Redesigning a minibinder for the doublecortin domain of ZYG-8

The target was the doublecortin domain of the serine/threonine-protein kinase ZYG-8 from Caenorhabditis elegans.

Target sequence: KRLRFYRNGDQYFKGIQYALQSDRVKSMQPLMEDLMKTVICDSTALPHGIRHIFTIDGAQRITSVDQFEDGGGYVCSSTDAFKPVDYS

Starting minibinder, 82 residues: GMSREEIERAAKEAAREILEELARSREAGDEDAWLDLKGEARRRLYDLGEEGDPRYKRWANAVQSAESREELERVLRRVRDQ

Backbone model:
């Protein structure tokens, strides 16, 4: 699946393109660890790294890798408080 | 840990290997394989940066920023030929 990940509250970060390979990434923790090895990590925007991933509208927290949809956009956060900014 | 010379050698070899895989994927007509190879290249370079040479985190960031196979190839050739 081809996804794009944003930083919670950062409308100026254009996101990173990420290829989710189901045979390599089987659960949320390995995914978050791999994402933290990208430019998405920033000490101001994500001071505690990635702890939660939200749908781009903030309506749902992703808790299983099966919930990702191809072409989808998602928001990475250090906190459980989704910040509704213009991510696109 | 690895010396800076060992890190550089490993980075050049990683770039060479990924470039060969990119060439094979083009010959096979697998137009989406480059995205998987971008991820692999990024992870290998990032890990070499963690071994003690921060240049390779900068290279990993450049790999991540590539938006096409051709951009990815250009970055990897620069790593290989440094």
């Amino acid at each position: 699946k081809r996804l794009r990940f944003y930083r919670n509250g950062d409308q100026y970060f254009k996101g990173i393109q990420y290829a989710l390979q189901s045979d390599r990434v089987k659960s949320m923790q390995p995914l978050m660890e791999d994402l933290m090895k990208t430019v998405i990590c920033d000490s101001t925007a994500l001071p505690h790294g990635i702890r939660h991933i939200f749908t781009i509208d903030g309506a749902q927290r992703i808790t299983s890798v099966d919930q990702f949809e191809d072409g989808g956009g998602y928001v990475c956060s250090s906190t459980d408080a989704f910040k509704p900014v213009d991510y696109s | 840990g690895m010396s800076r010379e060992e890190i550089e050698r490993a980075a050049k070899e990683a770039a060479r290997e990924i470039l060969e895989e990119l060439a094979r994927s083009r010959e096979a007509g697998d137009e989406d394989a480059w995205l998987d190879l971008k991820g692999e290249a990024r992870r290998r370079l990032y890990d070499l940066g963690e071994e003690g040479d921060p240049r390779y985190k900068r290279w990993a960031n450049a790999v991540q920023s590539a938006e096409s196979r051709e951009e990815l190839e250009r970055v990897l050739r620069r790593v290989r030929d440094q």

Binding was never measured, and every structure and outcome described here is a computational prediction.

Round 1. Y46E, in the binder's second helix, was predicted to be harmful. It exchanged an aromatic ring for a negative charge, but neither version could be placed reliably on the target, so no contact explained the result. The starting design remained the parent sequence, the best so far and the basis for the next round.

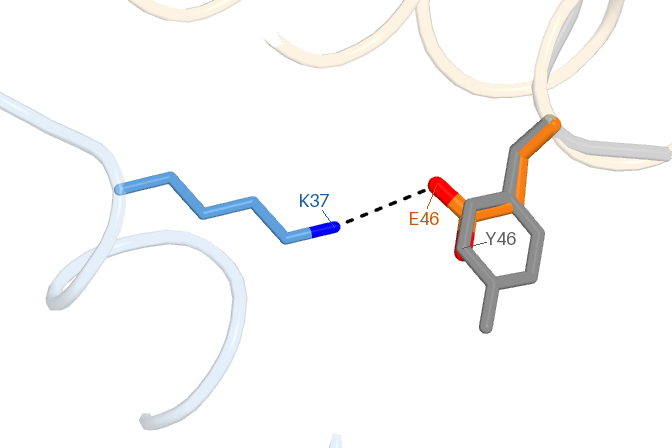
Y46E near target K37, with the old binder laid onto the new pose, the old side chain gray, the new one orange and the target blue. In every panel, a dashed line is a polar contact in that particular model; the text follows the consensus of the predictions, so the two can differ.

Round 2. With Q64Y, in the binder's third helix, predicted affinity fell. The binder's placement was uncertain with either glutamine or the bulkier tyrosine, leaving the cause unknown. The replacement was dropped.

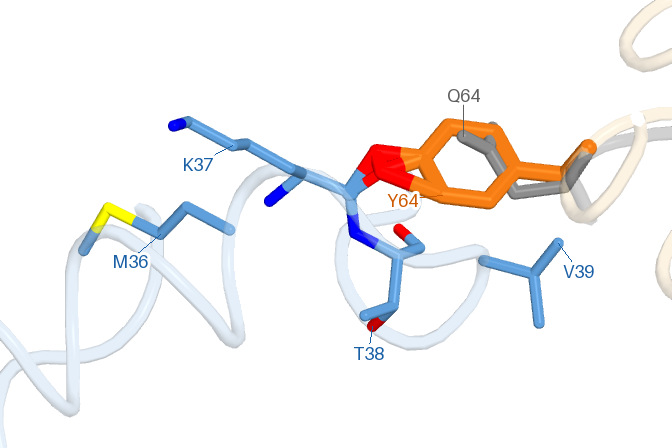
Q64Y near target M36, K37, T38 and V39, with the old binder overlaid on the new pose.

Round 3. G39Q/R42W, both in the second helix, made predicted binding stronger. The binder now took up a definite position. Its Q39 lay against target Y18 and A19 and hydrogen-bonded to the A19 backbone, while its W42 met target Y18, D34 and T38. Together they spanned a target strand and the neighbouring helix, although this round could not divide the credit. Both entered the parent sequence.

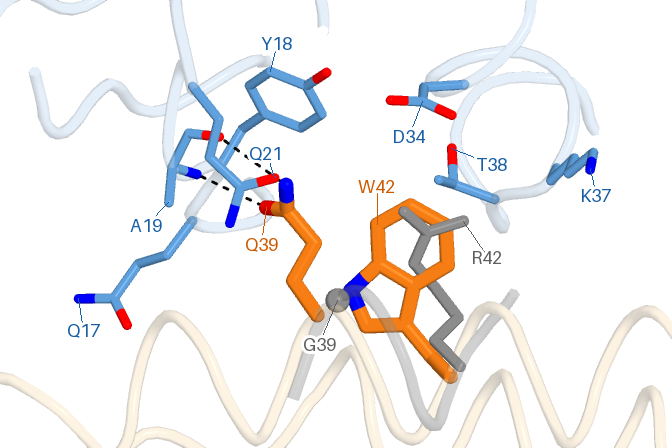
G39Q/R42W among target Y18, A19, D34 and T38.

Round 4. D36E, in the second helix, was predicted to be slightly helpful. Aspartate had hydrogen-bonded to Q21 in a target loop, whereas glutamate rested against that residue. The extra methylene may have offered a little more contact surface with the same charge. E36 was kept.

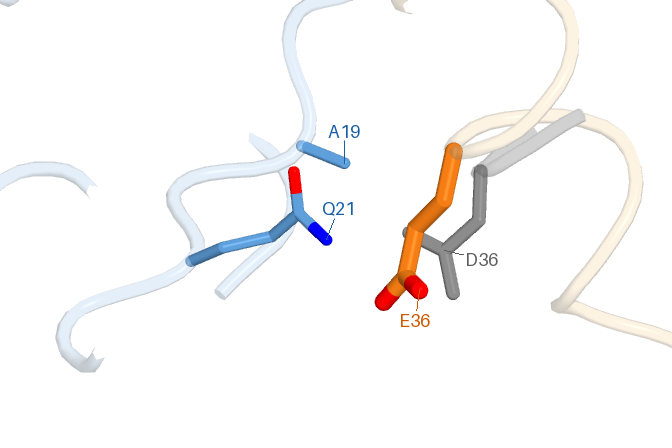
D36E beside target A19 and Q21.

Round 5. L35N/W42R, in the second helix, gave weaker predicted binding. In the parent sequence, L35 had leaned on target R2 and W42 on target T38; with both made polar, the binder's position became uncertain. Either loss of nonpolar surface could have been responsible, and the pair was discarded.

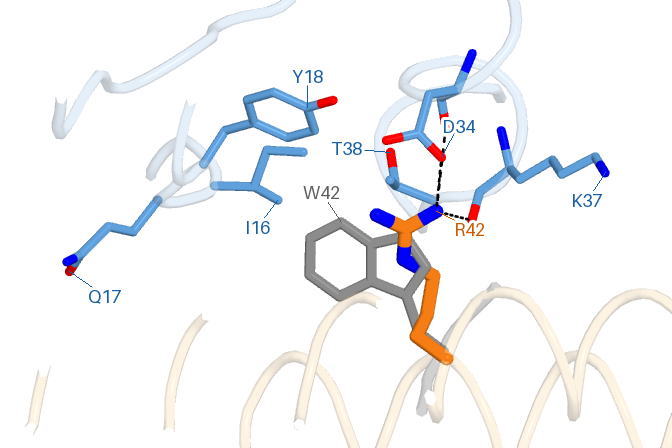
The W42R replacement with target Y18, D34, K37 and T38.

Round 6. D32Y, in the second helix, left predicted affinity about the same. A salt bridge to target R2 gave way to a ring lying against it, and binder E36 took over the charge pairing, perhaps compensating. Binder L35 lost its contact with R2, while binder Q64 traded its hydrogen bonds to the target K37 and V39 backbone for contact with target I16. The parent sequence kept D32.

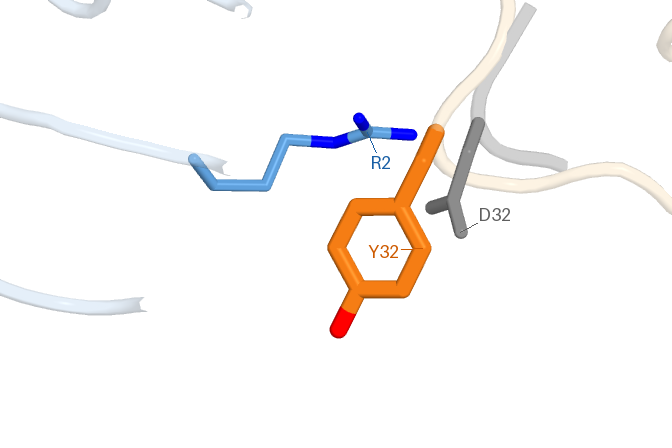
D32Y next to target R2.

Round 7. After L35V, predicted affinity fell. Leucine had reached target R2, but with valine the binder could no longer be placed reliably. Valine is also hydrophobic, yet it is shorter and less suited to a helix, so leucine's reach or helical preference probably mattered. Asparagine in round 5 would have fallen short in nonpolar reach and helical preference too. L35 stayed.

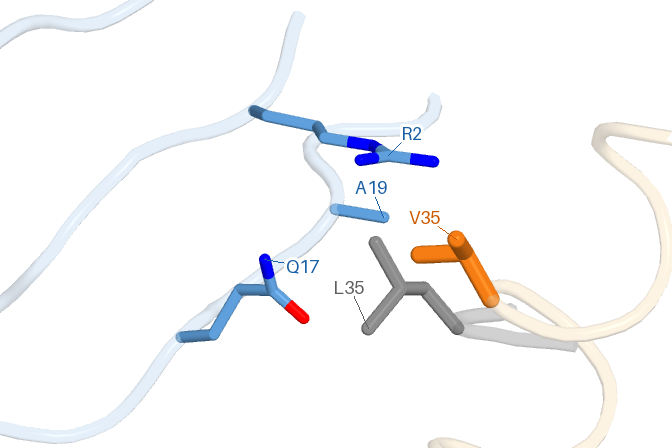
L35V facing target R2, Q17 and A19.

Round 8. Q64H was predicted to be very harmful. Glutamine had hydrogen-bonded to the backbone of target K37 and V39 while touching T38; histidine left the complex without a dependable arrangement. A rigid ring presumably could not present its polar atoms as the flexible amide had, which might also apply to tyrosine in round 2. Q64 was retained.

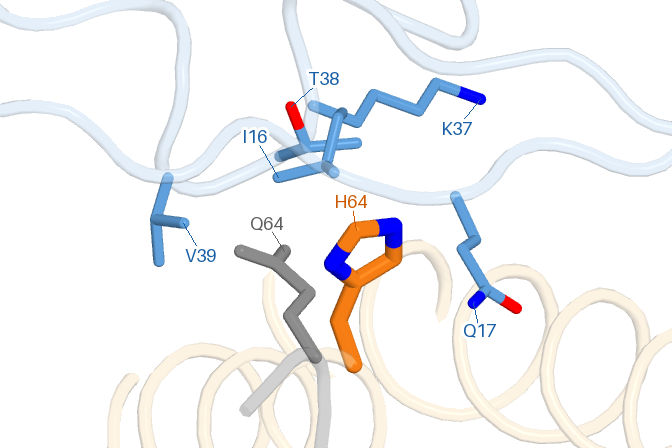
Q64H with target I16, Q17, K37, T38 and V39.

Round 9. W42R, this time alone, was predicted to be harmless, with no real gain. Arginine preserved the contact with target T38 and added a salt bridge and a backbone hydrogen bond to target D34. Binder Q64 shifted from the target K37 and V39 backbone to I16 and the Q17 backbone. This tolerance of arginine pointed to L35N as the likely problem in round 5, and to G39Q as the likely main benefit in round 3. The parent sequence kept W42.

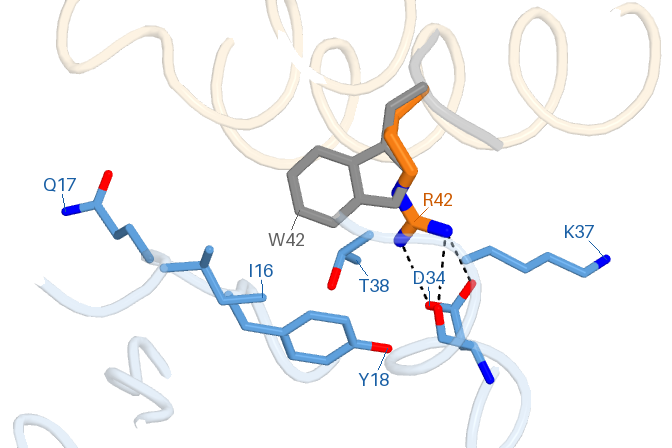
W42R surrounded by target I16, Q17, Y18, D34 and T38.

Round 10. With D32E, predicted binding hardly changed. Aspartate's salt bridge to target R2 dwindled to a glancing contact, and binder Q64 lost its hydrogen bond to the target V39 backbone. As in round 6, the salt bridge from position 32 appeared dispensable. The replacement was not adopted.

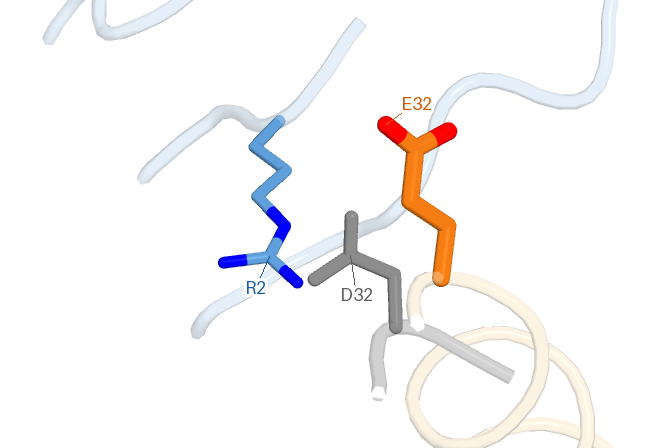
D32E alongside target R2.

Round 11. S65L, in the third helix, made predicted affinity rise sharply. Serine had made no consistent contact with the target, whereas leucine settled against target V39. Covering that nonpolar side chain probably helped, as might leucine's greater preference for a helix. L65 joined the parent sequence.

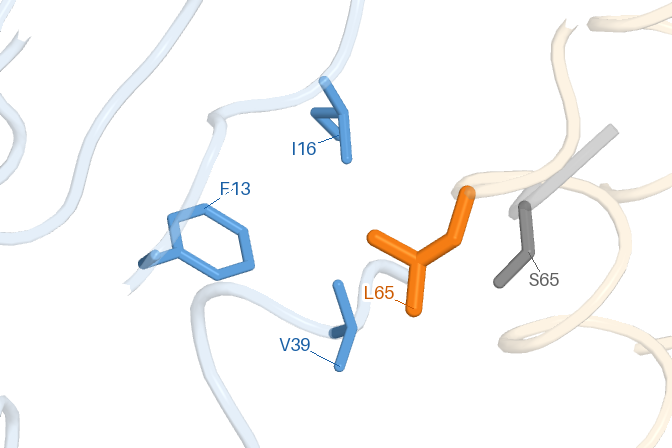
S65L near target F13, I16 and V39.

Round 12. Y46F was predicted to be essentially neutral. Both rings lay against target K37, suggesting that this contact did not need the hydroxyl. Nearby, binder R43 lost a hydrogen bond to target Q21 and gained contact with target D34. Y46 remained.

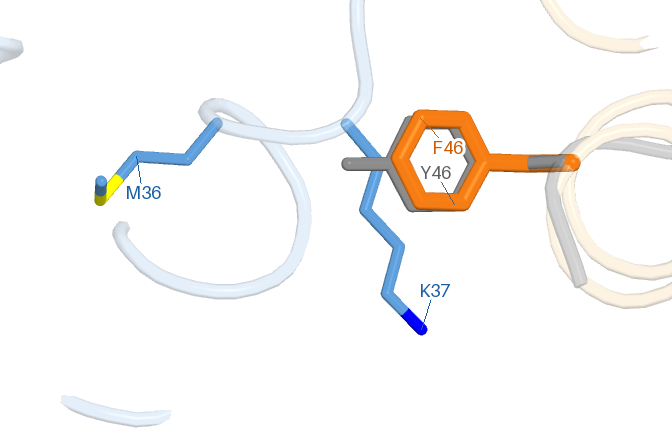
Y46F beside target M36 and K37.

Round 13. K57Y, in the third helix, weakened predicted binding. Lysine had formed a salt bridge with D42 in a target loop, and the uncharged tyrosine found no lasting partner. The links from binder R43 to target Q21 and from binder D47 to target K37 also disappeared. A new salt bridge between binder E71 and target K14 apparently could not make up for these losses, and K57 stayed.

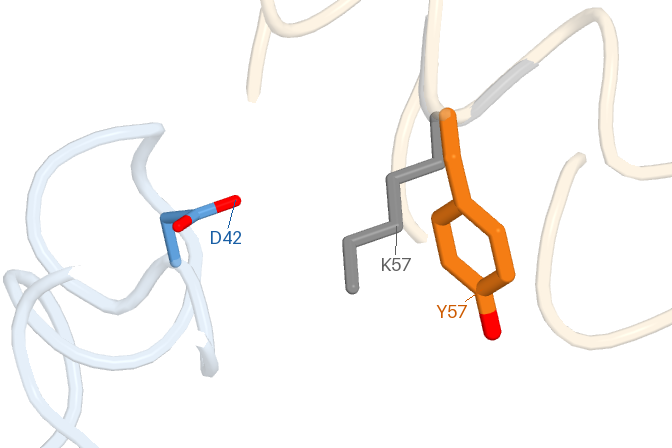
K57Y with target D42.

Round 14. With N61Y, also in the third helix, predicted binding was much stronger. Asparagine had touched target V39 and hydrogen-bonded to D42; tyrosine gave up that bond and covered both T38 and V39. Binder W42 gained contact with target Y18 and binder E67 hydrogen-bonded to target Q17, although binder L65 lost its hold on V39. The broad ring seemed to suit this largely nonpolar patch better than a small amide. Y61 was carried forward.

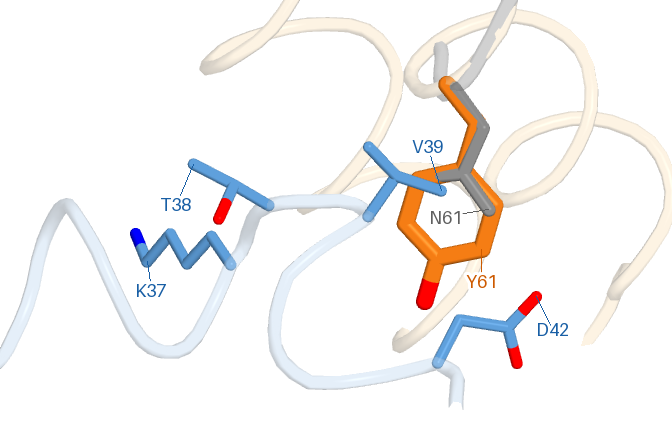
N61Y among target K37, T38, V39 and D42.

Round 15. Y46F, tried again on the new parent sequence, was predicted to be harmful. The ring still met target K37, but the hydrogen bond from binder E67 to target Q17 was lost. The local contacts did not explain the difference from round 12; the effect seemed to depend on the surrounding sequence, which now included Y61. Y46 was kept.

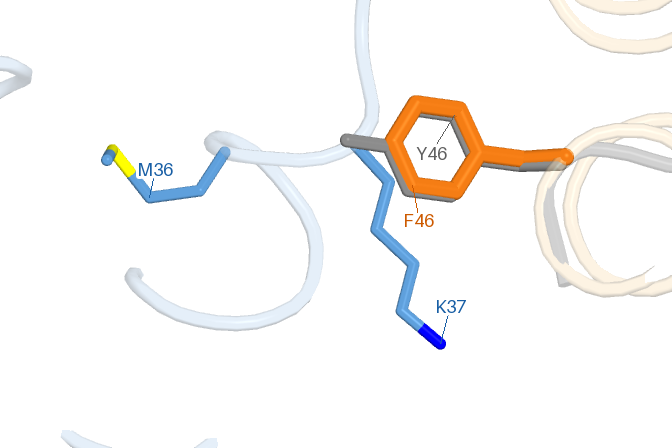
Y46F shown with target M36 and K37.

The best design came from round 14. It carried D36E/G39Q/R42W/N61Y/S65L, with a confidently modelled interface and far stronger predicted binding than the start.

Final sequence: GMSREEIERAAKEAAREILEELARSREAGDEDAWLELKQEAWRRLYDLGEEGDPRYKRWAYAVQLAESREELERVLRRVRDQ

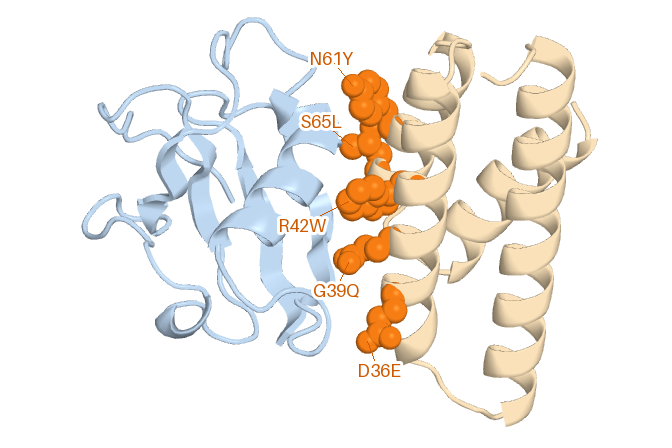
The whole final complex, with the target pale blue, the binder pale orange and side chains that differ from the start as orange spheres.

For this target, the predictions favored glutamines that could hydrogen-bond to its backbone: binder Q39 at target A19, and binder Q64 at target K37 and V39. Around them, they favored substantial nonpolar surface, with leucine at binder position 35 against target R2, Q17 and A19, and tyrosine at 61 over target T38 and V39. Leucine at 65 was also favored, although its direct contact did not persist. Binder position 42 accepted tryptophan or arginine beside target T38, and tyrosine was the safer choice at 46, against target K37.

Complementary charges completed the modelled interface, pairing binder D32, R43, D47 and E67 with target R2, D34, K37 and R4, respectively. Of these, only position 32 was varied, and it was tolerant. Lysine at binder position 57 was preferred to tyrosine, though its salt bridge was absent from the final interface. The predictions argued against shortening L35 or making it polar, putting a ring at 64, or placing glutamate at 46.